Engineer: The site on this thioesterase superfamily protein from Cupriavidus sets a strand, whose backbone can accept a partner, beside a helix bearing polar and charged groups. How does a 68-residue minibinder meet both?

Target sequence: MADNTFMGEGTPARFATRLKLRNQDTDQFRHVNNAAIATFFEEARMAIFMQDTLADCMEDRHVVVAHLAIDFIAEIFYPGEIDVMTTPIRTGNTSFELTQALYAGGNLCARSSATCVLMDSKQGRPTRLPDPLRQQLVPPVPSACCDAS

Starting binder: GHPPIRHPVRIEAQLGEAGGKMPEGMELYMELINKYMVRMMRAPSEAEAERLLRQFNAEFRRRARALR

Co-folded model of the target and the binder:
Amino acid sequence: MADNTFMGEGTPARFATRLKLRNQDTDQFRHVNNAAIATFFEEARMAIFMQDTLADCMEDRHVVVAHLAIDFIAEIFYPGEIDVMTTPIRTGNTSFELTQALYAGGNLCARSSATCVLMDSKQGRPTRLPDPLRQQLVPPVPSACCDAS
Amino acid sequence: GHPPIRHPVRIEAQLGEAGGKMPEGMELYMELINKYMVRMMRAPSEAEAERLLRQFNAEFRRRARALR
């Protein structure tokens, strides 16, 4: 089970998800499979959508990924924990974009960007982002702007 | 920390190429990551890594469209 931390009211959302590496995620040399990295990014995205506060507005809806890009930067070794930081970039009417960064031992090992579409599960069609979900997806303010004050 | 990979690799997929089969497109994407990624990261040159990336992209498009 992934932990998800929402930074709360009054700040733009940035989600941190901690995952414990499993032996099944690795090859015989304890290197994490590259395909498992995509799964870690997916688990971090699901942690956002499965929040209890979103349960009502997400009823009969599901998210599909329409575009995915992954940068593979450094190998990850078992055992250990990883942290996935998920950052909303923008929202459209039925879609939104997220960037994600995966850290192991404080080192950046992979990055991802995803274009997601909210689907009405009964009709199989894109549907408008409900306001509670949209509020979770407000992009953060850059830190350098805050330091200038 | 871990040393950087010699050829950092970016792969992309338009999962909409699978039409209504986007979950199956994701599975295909993961399969192709396993098939190509080590070869791309260990390629003897940037040119060979790009050739392998083109092969990845072409195979993904062809097989994703066949899922439709």

Analyst: Structures and effects alike come from comparing computed models, not from measurement. The binder's strand and following loop, Val9 to Gly16, pair with the target backbone from Phe72 to Ala66. Its helix lies across target Leu68, Ile70 and Phe72 and reaches the target helix. Each round modifies the reference, the best design so far.

Engineer: Would Val9Tyr with Ile11His strengthen the binder's grip?

Analyst: No, the predicted grip is far weaker. The original residues form backbone hydrogen bonds with target Phe72 and Ile70, and Ile11 rests against Phe72. The variant cannot be placed reliably, so a poor fit for these more polar rings is only an inference.

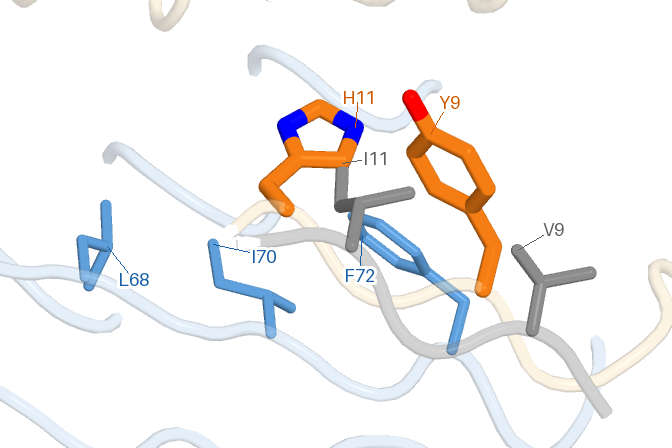
Val9Tyr and Ile11His near target Leu68, Ile70 and Phe72, with old side chains gray, new ones orange and target residues blue. Throughout, dashed lines are the polar contacts of just the one model drawn; some don't hold up in repeat predictions, and the text doesn't count them.

Engineer: Do Ala13Val and Met22Pro make this a weaker binder?

Analyst: Yes, weaker in the prediction. Binder Ala13 pairs with target Leu68, and Met22 touches target Val64 and Ala66. The variant has no dependable bound arrangement. Proline may sacrifice methionine's reach or disturb the helix, but neither substitution is isolated.

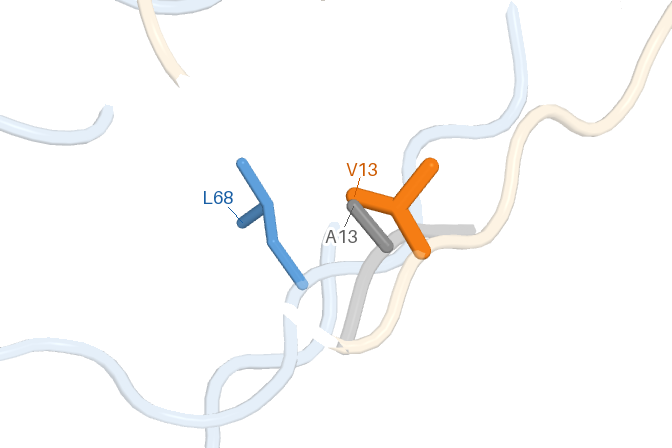
Ala13Val beside target Leu68.

Engineer: Do Met26Trp and Met30Leu render the binder less effective?

Analyst: No, it is modelled as about equally effective. Tryptophan keeps target Leu68, trades Val65 for Ala38 and hydrogen-bonds to Glu42. Leucine shifts from target Ala38 to Ala35 and Thr39, while binder Tyr29 loses target Ile70. Gains and losses may cancel, and the start remains the reference.

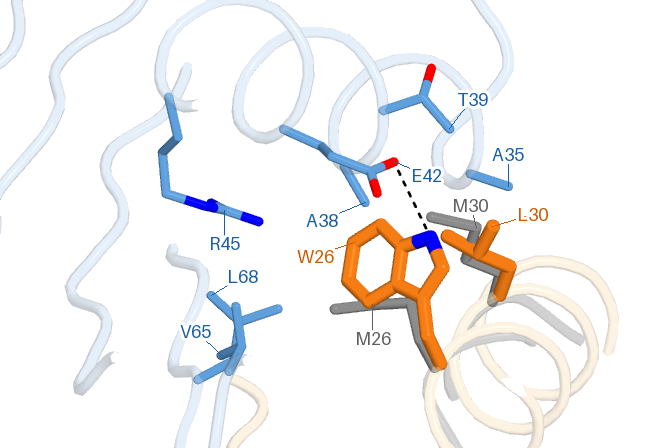
Met26Trp and Met30Leu among target Ala35, Ala38, Thr39, Glu42 and Leu68.

Engineer: Is binding impaired by Met30Lys with Met37Val?

Analyst: Not at all; predicted binding is greatly enhanced, and both are carried forward. Lysine keeps the contact with target Ala38 and adds a hydrogen bond to Thr39 and a salt bridge to Glu42. Valine, like methionine, touches target Asn34 and Phe72. The added polar bonds are the likelier cause, though valine may contribute.

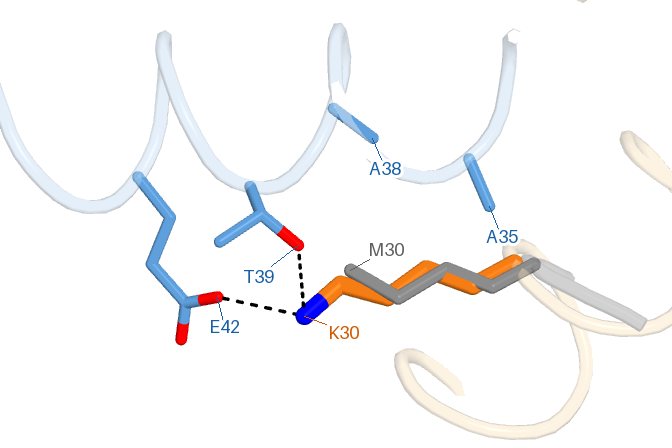
Met30Lys with target Ala35, Ala38, Thr39 and Glu42.

Engineer: Would His2Leu, Ala13Val, Gln14Asp and Ile33Leu help or hurt?

Analyst: They are predicted to help, and all enter the reference. Leu2 keeps target Phe29 but gives up histidine's hydrogen bond to His31. Val13 still pairs with target Leu68, Asp14 largely withdraws from target His67, and Leu33 retains target Asn34 and Phe72. The benefit may be indirect, since binder Glu12, Lys30 and Asn34 now touch target His67, Ala35 and Asn33, respectively. Valine's acceptance also points to proline as the earlier problem.

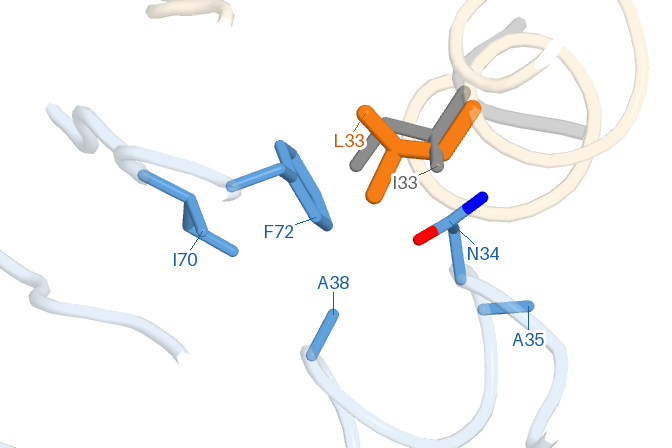
Ile33Leu near target Asn34, Ala35, Ile70 and Phe72.

Engineer: Rate Val9Ala with Arg10Met: helps, hurts, or neutral?

Analyst: Hurts, by prediction. Alanine preserves the backbone bond to target Phe72. Methionine lies against target Ala69 and Asp71 but cannot replace arginine's salt bridge to Asp71. That lost charge pair plausibly matters, as may alanine's smaller surface.

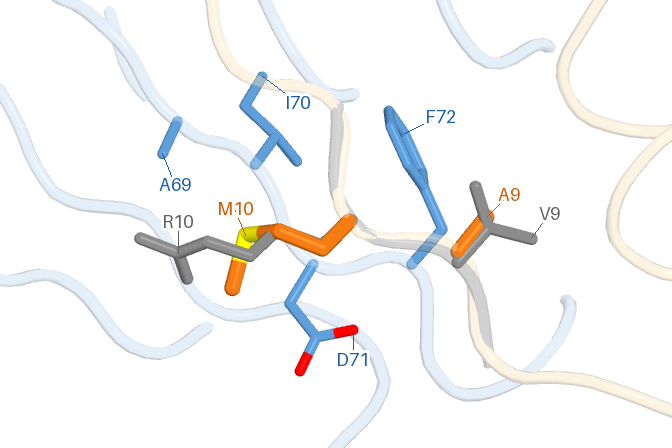
Val9Ala and Arg10Met opposite target Ala69 through Phe72.

Engineer: Would Glu12Tyr and Asp14Ile strengthen the grip?

Analyst: No, the computed grip weakens. Tyrosine, like glutamate, hydrogen-bonds to target His67 and touches Ala69, while isoleucine meets His67 more fully than aspartate does. These contacts don't explain the decline.

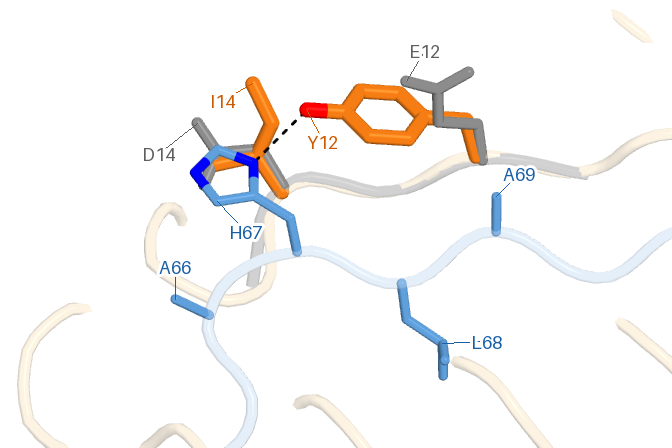
Glu12Tyr and Asp14Ile opposite target Ala66 through Ala69.

Engineer: Do Gly16Arg and Tyr29Leu make a weaker binder?

Analyst: Not weaker; it is predicted to be stronger, and both join the reference. Arginine settles against target Ala66, which glycine only grazes by this stage. Leucine gives up tyrosine's contact with target Ile70 and scarcely reaches Leu68, and binder Lys30 loses target Ala38. The loop contact may outweigh these losses, but the credit cannot be divided.

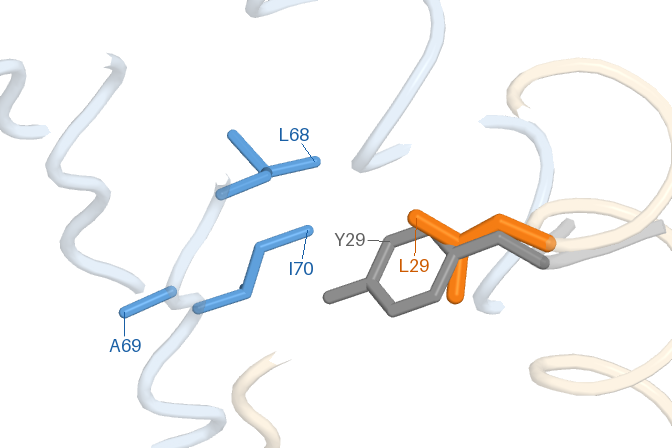
Tyr29Leu near target Leu68, Ala69 and Ile70.

Engineer: Do Leu2Phe, Arg10Asp, Ile11Arg and Glu12Leu render it less effective?

Analyst: Yes, far less effective in the model, with no trustworthy placement. The original residues engage target Phe29 and His31, Asp71, Ile70 and His67. By inference, aspartate would repel target Asp71, and arginine would bring charge against nonpolar Ile70.

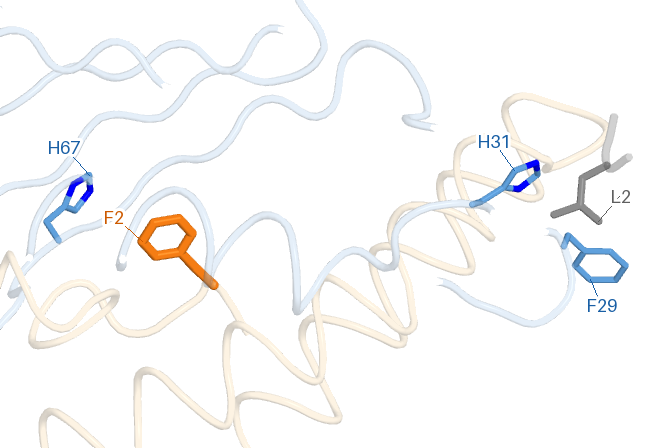
Leu2Phe near target Phe29, His31 and His67, with the variant laid onto the earlier design's pose.

Engineer: Is binding impaired by Glu12Met, Lys30Ser, Asn34Tyr and Val37Tyr?

Analyst: Yes, predicted binding is severely impaired. Methionine drops the hydrogen bond to target His67, and short serine reaches neither Thr39 nor Glu42. Binder Tyr34 loses asparagine's bonds to the backbone of target Asn34 and Ala35. Tyr37 bonds to the backbone of target Val32 but leaves Phe72. Dismantling this polar network probably accounts for much of the cost.

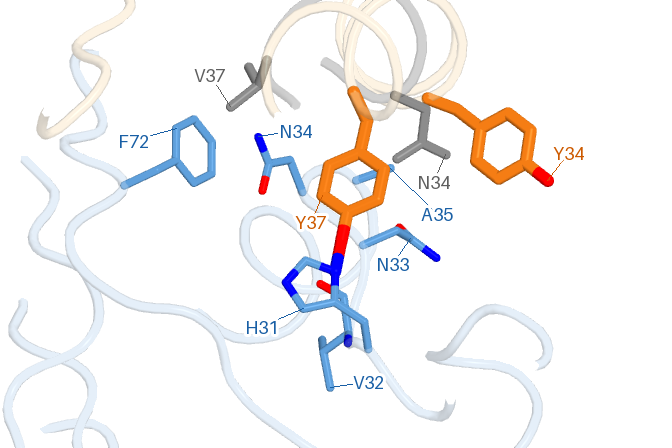
Asn34Tyr and Val37Tyr beside target Val32 through Ala35 and Phe72.

Engineer: Would Asp14Ile with Arg16Val help or hurt?

Analyst: The pair is expected to hurt. Position 14 stays at the fringe and valine still touches target Ala66, but binder Met22 loses that residue. Binder Glu27 also moves away from target Glu42, which should ease repulsion, so the contacts explain little. Both rounds containing Ile14 fare worse, though neither isolates it.

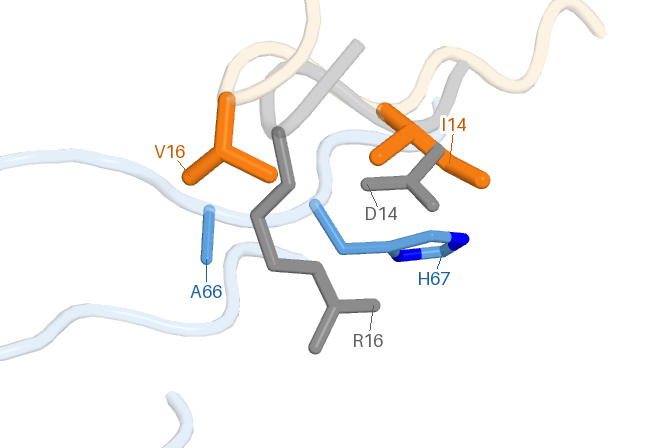
Asp14Ile and Arg16Val near target Ala66 and His67.

Engineer: Rate Leu2Phe, Pro8Ile, Val9Phe and Leu29Phe.

Analyst: The set hurts predicted binding. Phe2 lets go of target Phe29 and His31, and Phe9 keeps its backbone bond to target Phe72 but loses the packing there. Ile8 gains target Ile73, and binder Phe29 covers target Leu68 and Ile70, apparently without compensating.

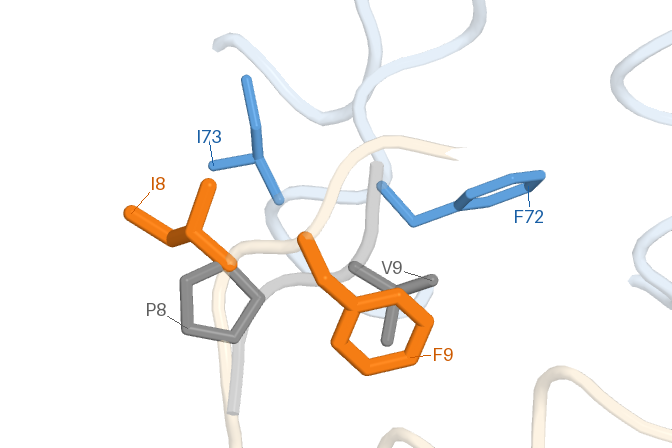
Pro8Ile and Val9Phe beside target Phe72 and Ile73.

Engineer: Would Leu2Thr and Leu15Ile strengthen the grip?

Analyst: No, modelled binding stays roughly where it was, and the reference stands. Threonine exchanges contact with target Phe29 for a hydrogen bond to His31. Isoleucine reproduces leucine's packing against target Val65 and Ala66 and its backbone bond, as befits a similar side chain.

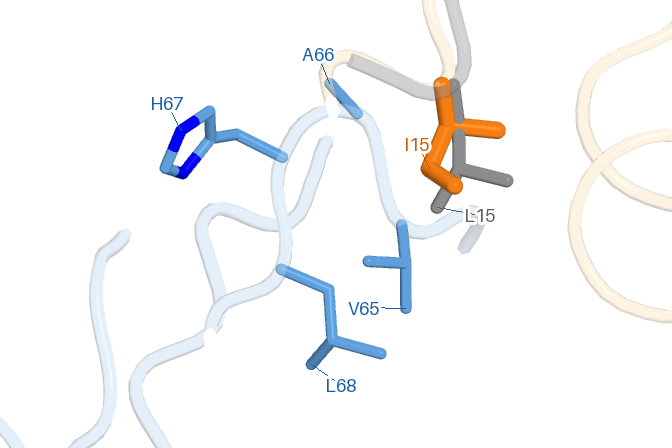
Leu15Ile alongside target Val65 through Leu68.

Engineer: Do Val9Glu, Met22Tyr, Leu33His and Asn34Tyr make a weaker binder?

Analyst: Yes, much weaker by prediction. Positions 9 and 22 keep their partners, but histidine leaves target Asn34 and Phe72 for Ala35, and Tyr34 again forfeits the bonds to the target backbone. Binder Leu2 also disengages. Lost nonpolar cover and lost hydrogen bonds are both plausible causes.

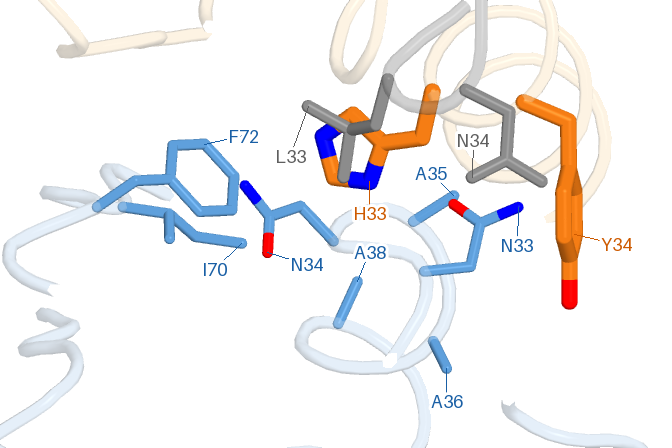
Leu33His and Asn34Tyr near target Asn33, Asn34, Ala35 and Phe72.

Engineer: Do Ile5Phe, Asp14Thr, Leu33Thr and Val37Ser render it less effective?

Analyst: Yes, it is computed to be far less effective. Phe5 trades target Ala74 for Phe72 and Ile73, and Thr14 stays peripheral. Thr33 keeps leucine's partners, but Ser37 loses target Phe72, and binder Asn34 loses its bond to the backbone of target Asn34. Small hydroxyl side chains probably cover the aromatic ring poorly.

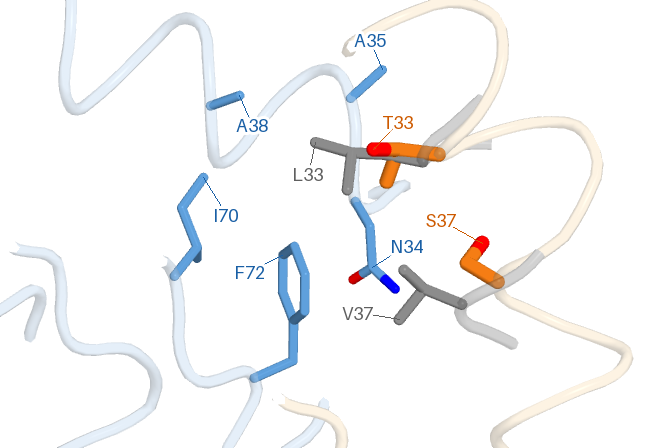
Leu33Thr and Val37Ser near target Asn34, Ile70 and Phe72.

Engineer: Is binding impaired by Gly1Ser, Leu2Pro, Ile5Pro and Leu29Val?

Analyst: No, predicted binding is about preserved, so the reference stays. Position 1 remains free, the prolines release target Phe29, His31, Ala74 and Glu75, and Val29 only brushes target Leu68. Binder Val13, Leu15 and Met41 gain contacts with target Leu68, His67 and Ala74. Either those compensate or the binder's N-terminal loop contributes little.

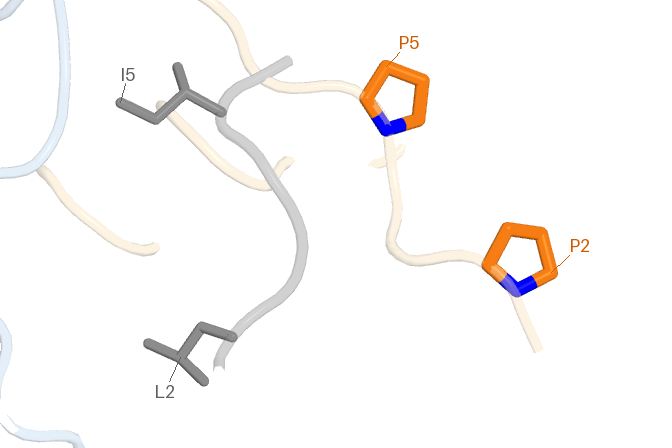
Leu2Pro and Ile5Pro, with the old binder laid onto the new pose and no target residue near enough to draw.

Engineer: Which design ranks best overall?

Analyst: The one carrying His2Leu, Ala13Val, Gln14Asp, Gly16Arg, Tyr29Leu, Met30Lys, Ile33Leu and Met37Val. Its interface is confidently modelled, and its predicted binding is far better than the start's.

Final sequence: GLPPIRHPVRIEVDLREAGGKMPEGMELLKELLNKYVVRMMRAPSEAEAERLLRQFNAEFRRRARALR

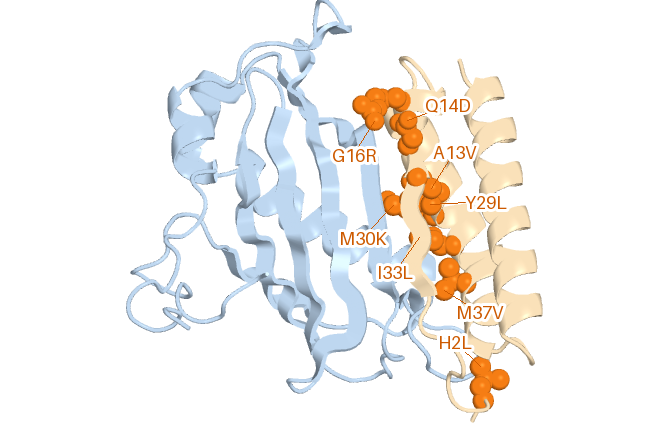
The whole final complex, with the target pale blue, the binder pale orange and side chains that differ from the start as orange spheres.

Engineer: What does this target want from a binder?

Analyst: The predictions favor backbone pairing from binder positions 9, 11, 13 and 15, each with an aliphatic side chain, to target Phe72, Ile70, Leu68 and Ala66. Between them, Arg10 suits target Asp71 and Glu12 suits target His67. On the binder helix, they favor Met22 against target Val64 and Ala66, Lys30 reaching target Thr39 and Glu42, Asn34 bonding to the target backbone, and aliphatic residues at 33 and 37 over target Phe72. Positions 2, 5 and 29 appear more forgiving.

They disfavor polar or charged residues at 11, polar ones at 33 and 37, tyrosine at 34, proline at 22, and removal of either the Arg10 or Lys30 salt bridge. Because every round combines substitutions, each single-position preference remains an inference.